# Nanobody mutations against a DUF7041 domain-containing protein

The target is a DUF7041 domain-containing protein from Entelegynae: MTQSVEDISFVSRVVVKIPPVWKTNIPPWLKQCETAFSLARITNDETKFSHLIANIDSETLEHVSDIILNLPVTDKYLTLKNRLTSEFQDTETQQIKKTTV

The starting nanobody binder, numbered sequentially along its chain: EVQLVESGGGLVQPGGSLRLSCAASGRTSGILVIGWFRQAPGKGRELVASIFWSGTRRYYPDSVEGRFTISRDNAKRMVYLQMNSLRAEDTAVYYCAAFARLSPFDFTTYWGQGTQVTVSS

Predicted structure:
């Protein structure tokens, strides 16, 4: 049946389902987003960026307003992913609590 | 389509103050982040303040922290930059910029025309 191939491709191309941001678990949430992009066969950096921004709440976006206005020409998703990872993993590092050396 | 128009630039002495205004018009409901850049002669553009359209968190680089304050009035669709304790190195063309959603997954950045700020005795 030819219908099944086109139906699968249509779903993969037009619908990606990523969860709303997990404010206290952003790195695992980003991993879930990347799995969703892979399942939907989304590889374009700017497309990934648009989906990520659409699913981040306003409070999380406030922490990255500077880079949102100053995005590079390429690697927009990579830039945002790296910034979110850095912003929200620092609270778990020893540098915050024990690293006054 | 969003249009941004800056005003309030001018000549001021060191230590003085200026207030810049950015009027946003058109389809402003999609704006997520708005801010101010500056560009001195022979230099690249530098972000000097940003604020979320619906939030309260503001950003400033170290070069202007404590001297510049960004604010907004969403009902009037206005964004302001209060610049205090101005220095010669603040001389630049100041631009308003807005990052906006055009559709659920399409985004763009709009720029104003710029307003000149000159700090000179």
């Amino acid at each position: 049946m030819t219908q099944s191939v086109e139906d699968i491709s249509f779903v993969s191309r037009v619908v990606v389902k990523i969860p709303p941001v997990w404010k206290t678990n952003i790195p695992p949430w980003l991993k879930q987003c990347e799995t969703a992009f892979s399942l939907a066969r989304i590889t374009n950096d700017e497309t990934k960026f648009s989906h990520l921004i659409a699913n981040i709440d306003s409070e999380t976006l406030e922490h990255v307003s500077d880079i949102i206005l100053n995005l590079p020409v390429t690697d927009k998703y990579l830039t945002l992913k790296n910034r979110l990872t850095s912003e929200f993993q620092d609270t778990e590092t020893q540098q915050i609590k024990k690293t006054t050396v | 389509e969003v249009q941004l128009v800056e005003s309030g630039g001018g000549l001021v002495q060191p230590g003085g103050s200026l207030r810049l205004s950015c009027a946003a018009s058109g389809r402003t409901s999609g704006i997520l982040v708005i801010g101010w850049f500056r560009q001195a002669p022979g230099k690249g553009r530098e972000l000097v303040a940003s604020i979320f359209w619906s939030g309260t968190r503001r950003y400033y680089p170290d070069s202007v922290e404590g001297r510049f304050t960004i604010s907004r009035d969403n009902a009037k669709r206005m964004v302001y930059l209060q610049m205090n304790s101005l220095r010669a190195e603040d001389t630049a063309v100041y631009y308003c910029a807005a990052f906006a959603r055009l559709s659920p997954f399409d985004f763009t950045t709009y720029w104003g025309q710029g307003t000149q700020v000159t700090v000179s005795s």

Every structure here is computed, and every binding outcome is inferred from those models rather than measured.

## p.Phe52Arg/p.Phe107Glu

What happens when charged residues replace two binder phenylalanines, in CDR2 and CDR3?

Predicted affinity decreases sharply. In the starting template, Phe52 lies against target Leu61, Glu62 and Ser65, and Phe107 against target Ser50 and Ile53. The variant cannot be placed reliably. Lost nonpolar packing may be responsible, though neither mutation is tested alone.

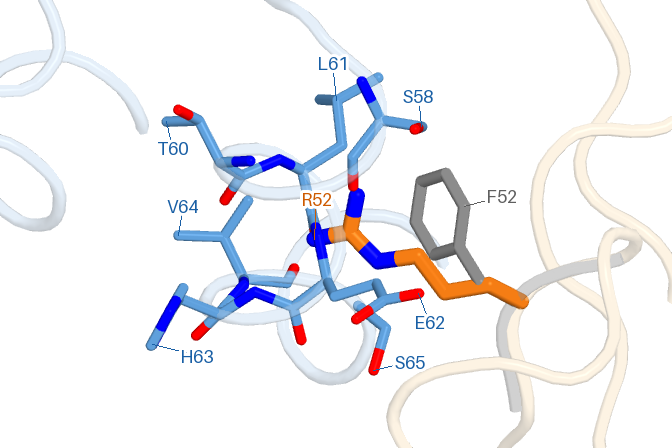
The p.Phe52Arg site, overlaid on the earlier pose near target Leu61, Glu62 and Ser65, with the old side chain gray, the new one orange and target residues blue. Only one of the repeated predictions is pictured each time, with dashes for its possible hydrogen bonds; the text counts only contacts that most of the models share.

## p.Phe105Asn

Can a small amide stand in for this CDR3 ring?

Predicted binding is reduced. Phe105 covers target Ser50, His51 and Ala54, and its backbone hydrogen-bonds to that serine. Asparagine probably offers too little surface, although its position is uncertain in the model.

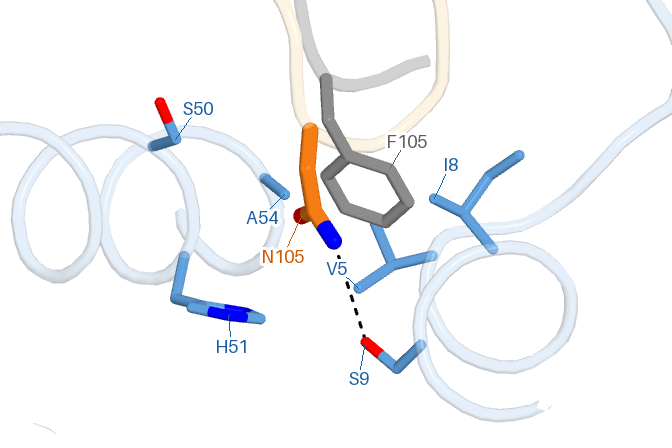
The p.Phe105Asn site with target Ser50, His51 and Ala54.

## p.Tyr59His/p.Pro104Arg

How does a smaller CDR2 ring fare alongside a new CDR3 arginine?

The pair comes out ahead in the prediction and becomes the template. His59 rests on target Asp66 as tyrosine did, and residue 104 still only grazes target Ala54. Framework Phe37 gains contact with target Asn70. These small changes do not reveal which mutation helps.

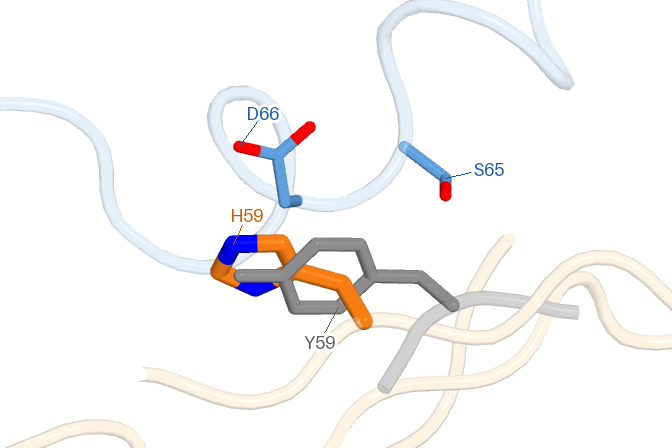
The p.Tyr59His site with target Ser65 and Asp66.

## p.Gly55Glu

What does an acidic side chain do in place of a CDR2 glycine?

Predicted affinity increases, and Glu55 joins the template. Glycine only brushes target Glu62, whereas glutamate hydrogen-bonds to target Ser58. Binder Arg57 also gains a salt bridge to target Glu62, and binder Thr109 a hydrogen bond to the backbone of target Ile68. These links seem to outweigh contacts lost by binder Leu32, Val33 and Thr56.

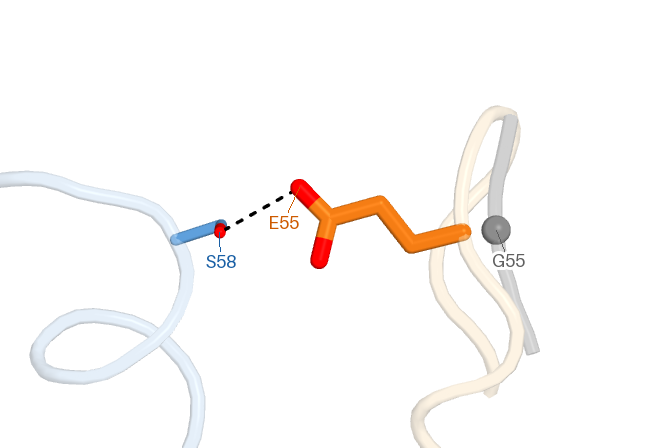
The p.Gly55Glu site with target Ser58, the old binder overlaid on the new pose.

## p.Arg57Glu

What follows from reversing a nearby CDR2 charge?

The mutation is predicted to destabilize the complex severely. Arg57 lies against target Glu59 and Glu62, pairing with the latter's charge. Glu57 instead puts a negative charge beside target Glu62, probably turning attraction into repulsion.

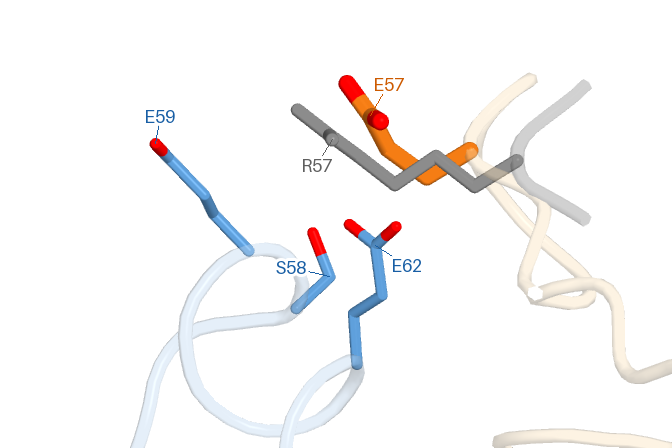
The p.Arg57Glu site with target Ser58, Glu59 and Glu62.

## p.Phe107Gln

Is a neutral polar side chain a substitute for this CDR3 ring?

The variant falls far behind in the prediction. Phe107 packs against target Ser50, Ile53 and Ala54, while glutamine offers only a hydrogen bond to the serine. Binder Phe105 also loses its backbone hydrogen bond and its contact with target Ala54, suggesting that the ring at 107 supports its neighbor.

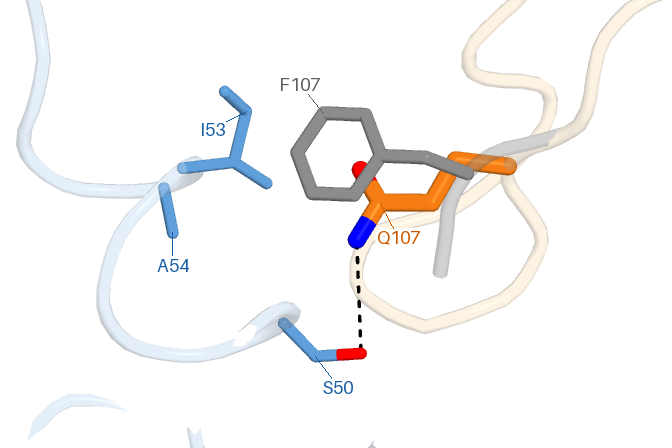
The p.Phe107Gln site with target Ser50, Ile53 and Ala54.

## p.Thr109Trp

How does tryptophan fare further along CDR3?

It is predicted to be highly damaging. Thr109 hydrogen-bonds to the backbone of target Ile68 and touches target Leu69. The bulky indole may not fit there, but no dependable arrangement emerges to confirm this.

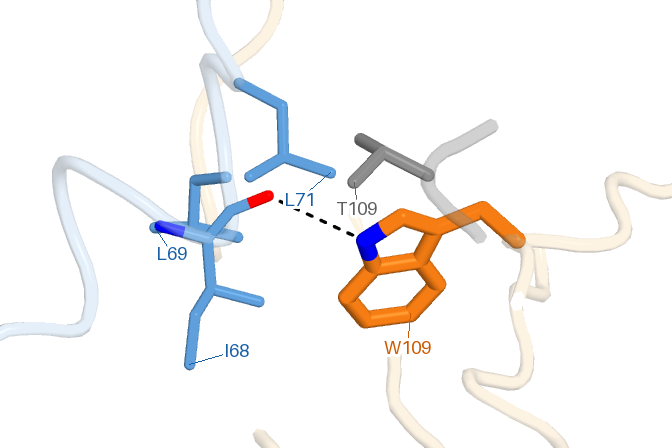
The p.Thr109Trp site with target Ile68, Leu69 and Leu71.

## p.Phe52Pro

What if a compact, rigid residue replaces the CDR2 phenylalanine?

Predicted binding is improved, so Pro52 enters the template. Phenylalanine touches target Ser58, Leu61 and Glu62, and proline only the last. However, binder Val33 gains target Leu61 and Ser65, and framework Leu47 gains target Leu69. Proline may let these neighbors settle against the target, offsetting losses that include the Arg57 salt bridge.

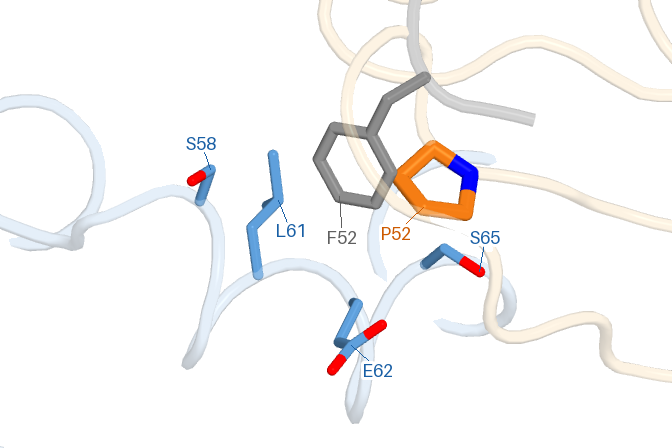
The p.Phe52Pro site with target Ser58, Leu61, Glu62 and Ser65.

## p.Pro52Tyr/p.His59Tyr

What do two tyrosines do in CDR2?

Together they greatly reduce predicted affinity. Tyr52 reaches target Ser58 and hydrogen-bonds to the backbone of target Leu61 and Glu62. Yet Tyr59 keeps none of histidine's contacts with target His63, Ser65 and Asp66. The binder shifts, and Val33 and Leu47 lose the packing gained with proline. Either mutation could be responsible.

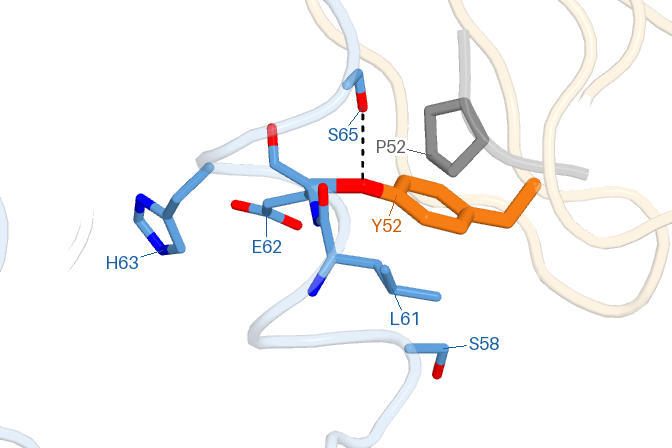
The p.Pro52Tyr site with target Ser58, Leu61 and Glu62.

## p.Arg101Asp

Does charge reversal matter at a CDR3 position on the rim of the interface?

Here it is predicted to be very damaging. Arg101 merely skims target Ala54, and aspartate makes no lasting contact. Binder Arg57 loses hydrogen bonds to target Glu62 and His63. The effect may be indirect, since the local contacts do not explain it.

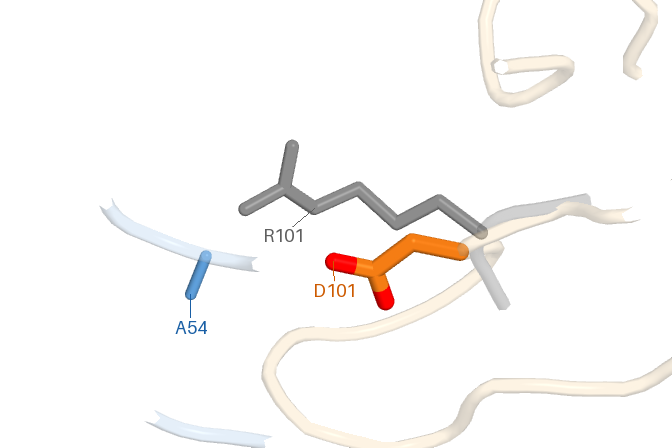
The p.Arg101Asp site with target Ala54.

## p.Pro52Ile

How does a branched hydrophobic residue compare with the CDR2 proline?

Isoleucine comes out behind in the prediction. It adds target Leu61 to the Glu62 contact, but binder Val33 and Ser50 lose packing on target Ser65, and binder Leu47 leaves target Leu69. How position 52 seats its neighbors appears to matter more than how much it touches.

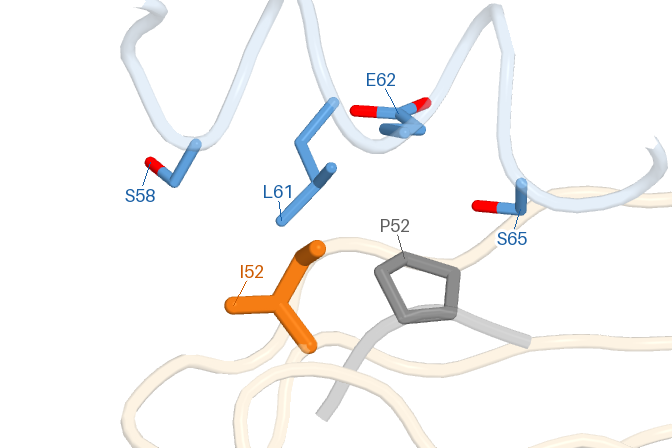
The p.Pro52Ile site with target Leu61, Glu62 and Ser65.

## p.Ser50Pro/p.Arg57Glu

How does a second CDR2 proline fare when paired with the charge reversal at 57?

Predicted affinity drops steeply. Binder Ser50 hydrogen-bonds to target Ser65 and the backbone of target Asp66, whereas proline, lacking a hydroxyl, only touches Ser65. Glu57 gives up arginine's bonds to target Glu62 and His63, and binder Glu55 loses target Ser58. Because p.Arg57Glu was predicted to be damaging alone, proline's share is unclear.

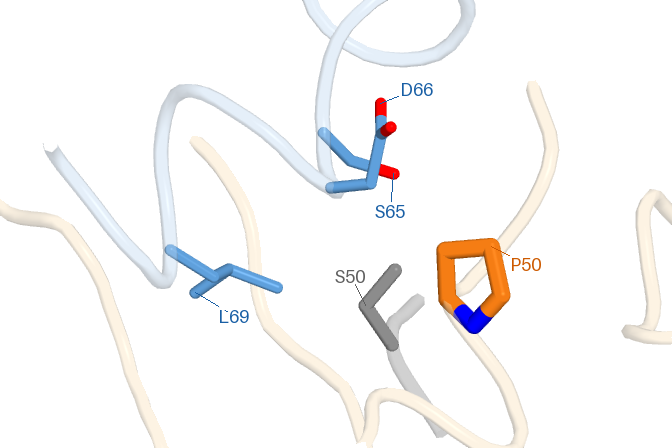
The p.Ser50Pro site with target Ser65, Asp66 and Leu69.

## p.Phe105Ala

What happens when this CDR3 side chain is trimmed to a methyl group?

The mutation is predicted to destabilize the complex. Alanine hardly reaches target Ala54 and loses the contacts with target Ser50 and His51. The binder moves, giving up contacts at Val33, Leu47 and its own Ser50. As with asparagine, the missing ring surface is the likely cause.

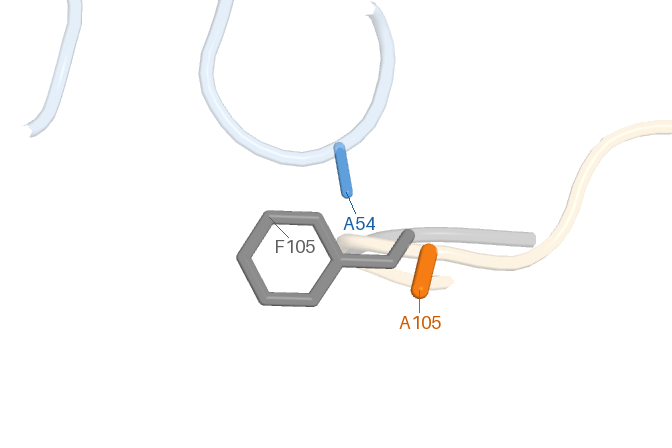
The p.Phe105Ala site with target Ala54, the old binder overlaid on the new pose.

## p.Ser50Arg/p.Phe105Tyr

What comes of an arginine in CDR2 and an added hydroxyl in CDR3?

Predicted binding is greatly reduced. Tyr105 preserves phenylalanine's contacts. Arg50 still bonds to target Ser65 and reaches the backbone of target Glu62, but it approaches the like charge of target Arg83, while binder Val33 and Leu47 lose packing. Arginine's size and charge are plausible causes, though the mutations are not separated.

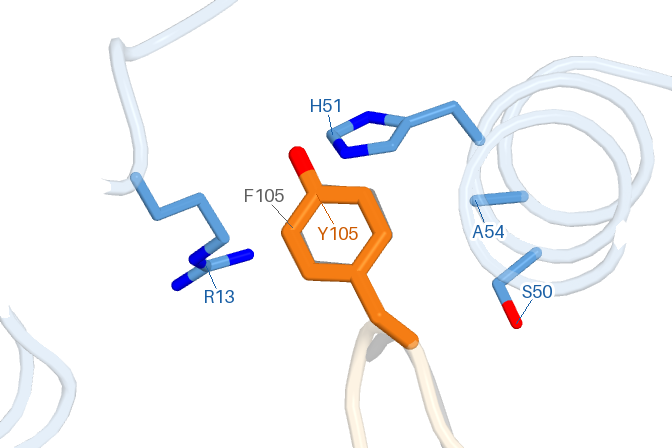
The p.Phe105Tyr site with target Arg13, Ser50, His51 and Ala54.

## p.Val33Ala/p.His59Arg

How does a smaller CDR1 residue combine with a longer, basic one in CDR2?

The pair ends up far behind in the prediction. Val33 contacts target Leu61, Ser65, Ile68 and Leu69, a patch alanine scarcely touches. Arg59 forms salt bridges with target Asp66 and Glu87 but sits near target Arg83. The binder shifts and loses framework packing, so the new charge pairs apparently fail to compensate.

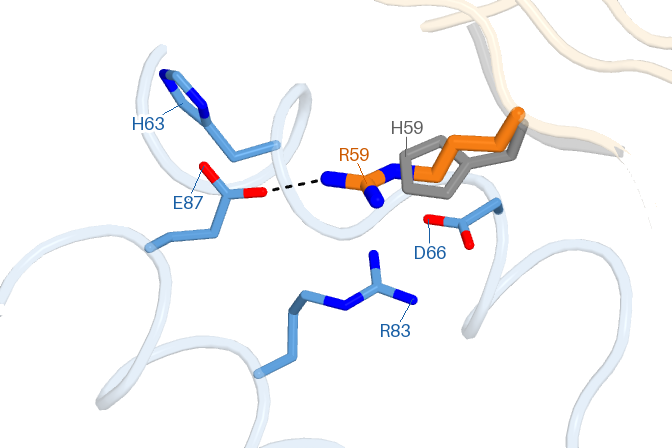
The p.His59Arg site with target Asp66, Arg83 and Glu87, the old binder overlaid on the new pose.

## p.Phe99Met

Can a flexible hydrophobic chain replace the ring near the start of CDR3?

Predicted affinity decreases greatly. Phe99 sits against target Phe49 and Ile68, while methionine trades Phe49 for target Leu69. The binder repositions, and its Val33 loses target Leu61 and Ile68. The contact between the two aromatic residues probably helps hold the binder in place.

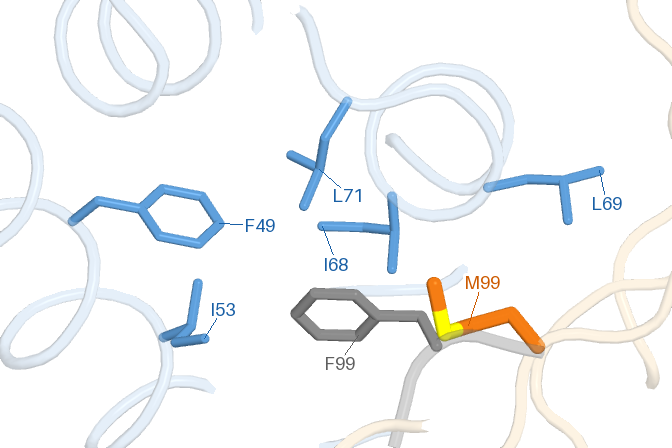
The p.Phe99Met site with target Phe49, Ile68 and Leu69.

## p.Arg57Lys/p.His59Ile

What is the effect of lysine and isoleucine at these CDR2 positions?

Predicted binding is essentially unchanged, and the template stays. Lys57 keeps the packing on target Glu62 and His63 and the backbone hydrogen bond to Glu62, though not the bond to His63. Ile59 retains only target Asp66. The lost bonds seem dispensable in this pairing, which preserves the positive charge at 57.

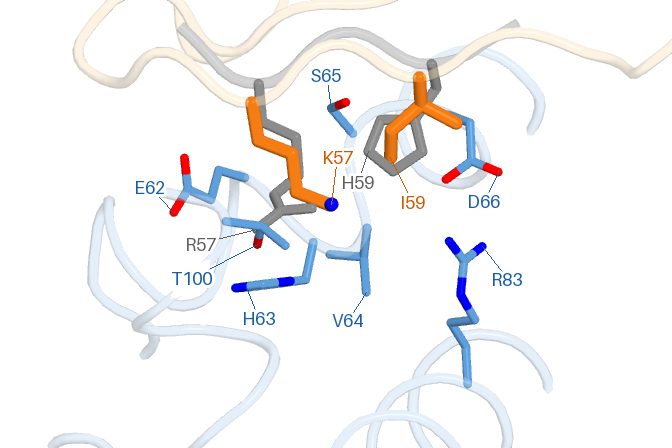
The p.Arg57Lys/p.His59Ile sites with target Glu62, His63, Ser65 and Asp66.

## p.Phe107Leu

How does leucine compare with phenylalanine at this CDR3 position?

It is predicted to destabilize the complex strongly. Leucine keeps target Ser50 and Ile53 and exchanges target Ala54 for Phe49, but binder Phe105 and Arg57 lose backbone hydrogen bonds. Taken with glutamine, this suggests that the ring's shape matters as well as its hydrophobicity.

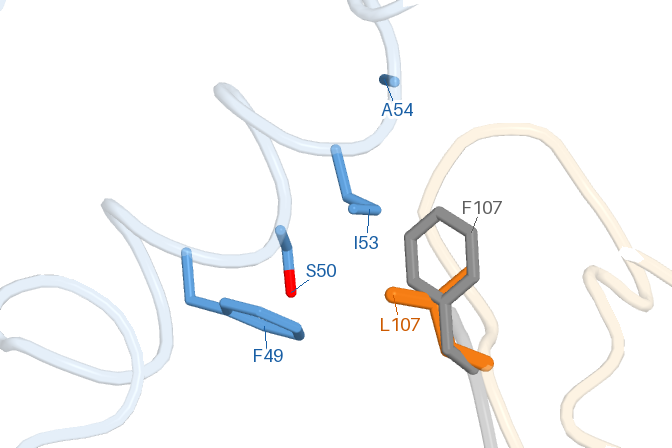
The p.Phe107Leu site with target Phe49, Ser50, Ile53 and Ala54.

## p.Arg101Gln

What happens when this CDR3 arginine becomes neutral?

The mutation is predicted to be tolerated, without clear gain, and is not kept. Glutamine loses the faint contact with target Ala54, while binder Arg104 gains a hydrogen bond to that residue's backbone. Positive charge thus seems optional at 101, and the earlier loss probably reflects aspartate's charge or shape.

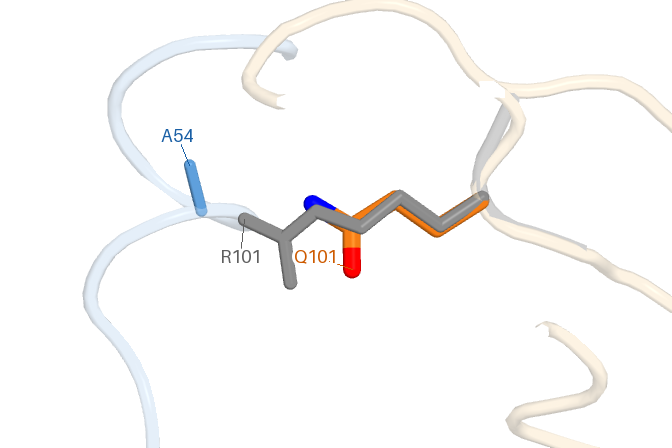
The p.Arg101Gln site with target Ala54.

## The resulting design and what the target favors

The best design carries p.Phe52Pro/p.Gly55Glu/p.Tyr59His/p.Pro104Arg and comes out far ahead of the start in the prediction, with a confidently modelled interface.

Its sequence is: EVQLVESGGGLVQPGGSLRLSCAASGRTSGILVIGWFRQAPGKGRELVASIPWSETRRHYPDSVEGRFTISRDNAKRMVYLQMNSLRAEDTAVYYCAAFARLSRFDFTTYWGQGTQVTVSS

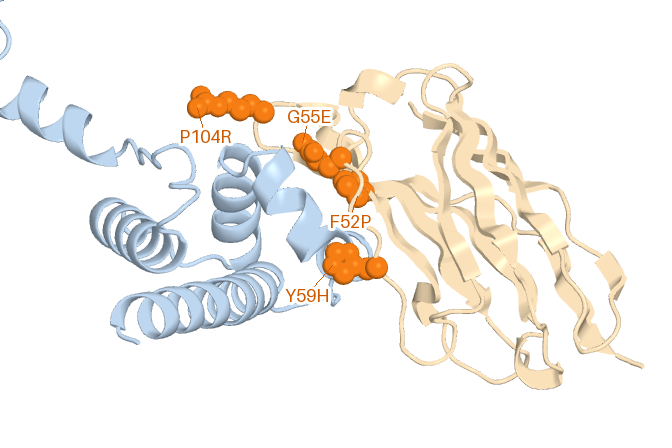
The whole final complex, with the target pale blue, the binder pale orange and side chains that differ from the start as orange spheres.

The predictions favor three CDR3 phenylalanines: Phe99 against target Phe49 and Ile68, and Phe105 and Phe107 over the helical patch of target Ser50, His51, Ile53 and Ala54. Binder Val33, Phe37 and Leu47 add hydrophobic packing around target Leu69.

Along target Ser58 to Asp66, the models favor compact proline at binder position 52, glutamate at 55 to bond with target Ser58, and a positive residue at 57 beside target Glu62. Binder Ser50 supplies a small hydroxyl for target Ser65, though it was never changed alone. His59 lies against target Asp66, and isoleucine is tolerated there alongside Lys57.

The predictions argue against replacing the CDR3 rings with smaller, polar or aliphatic residues, against glutamate at 57 or aspartate at 101, and against tryptophan at 109. Arginines near target Arg83 also fare poorly, though only paired mutations test them. A new hydrogen bond or salt bridge seldom pays off in these models when the surrounding packing is lost.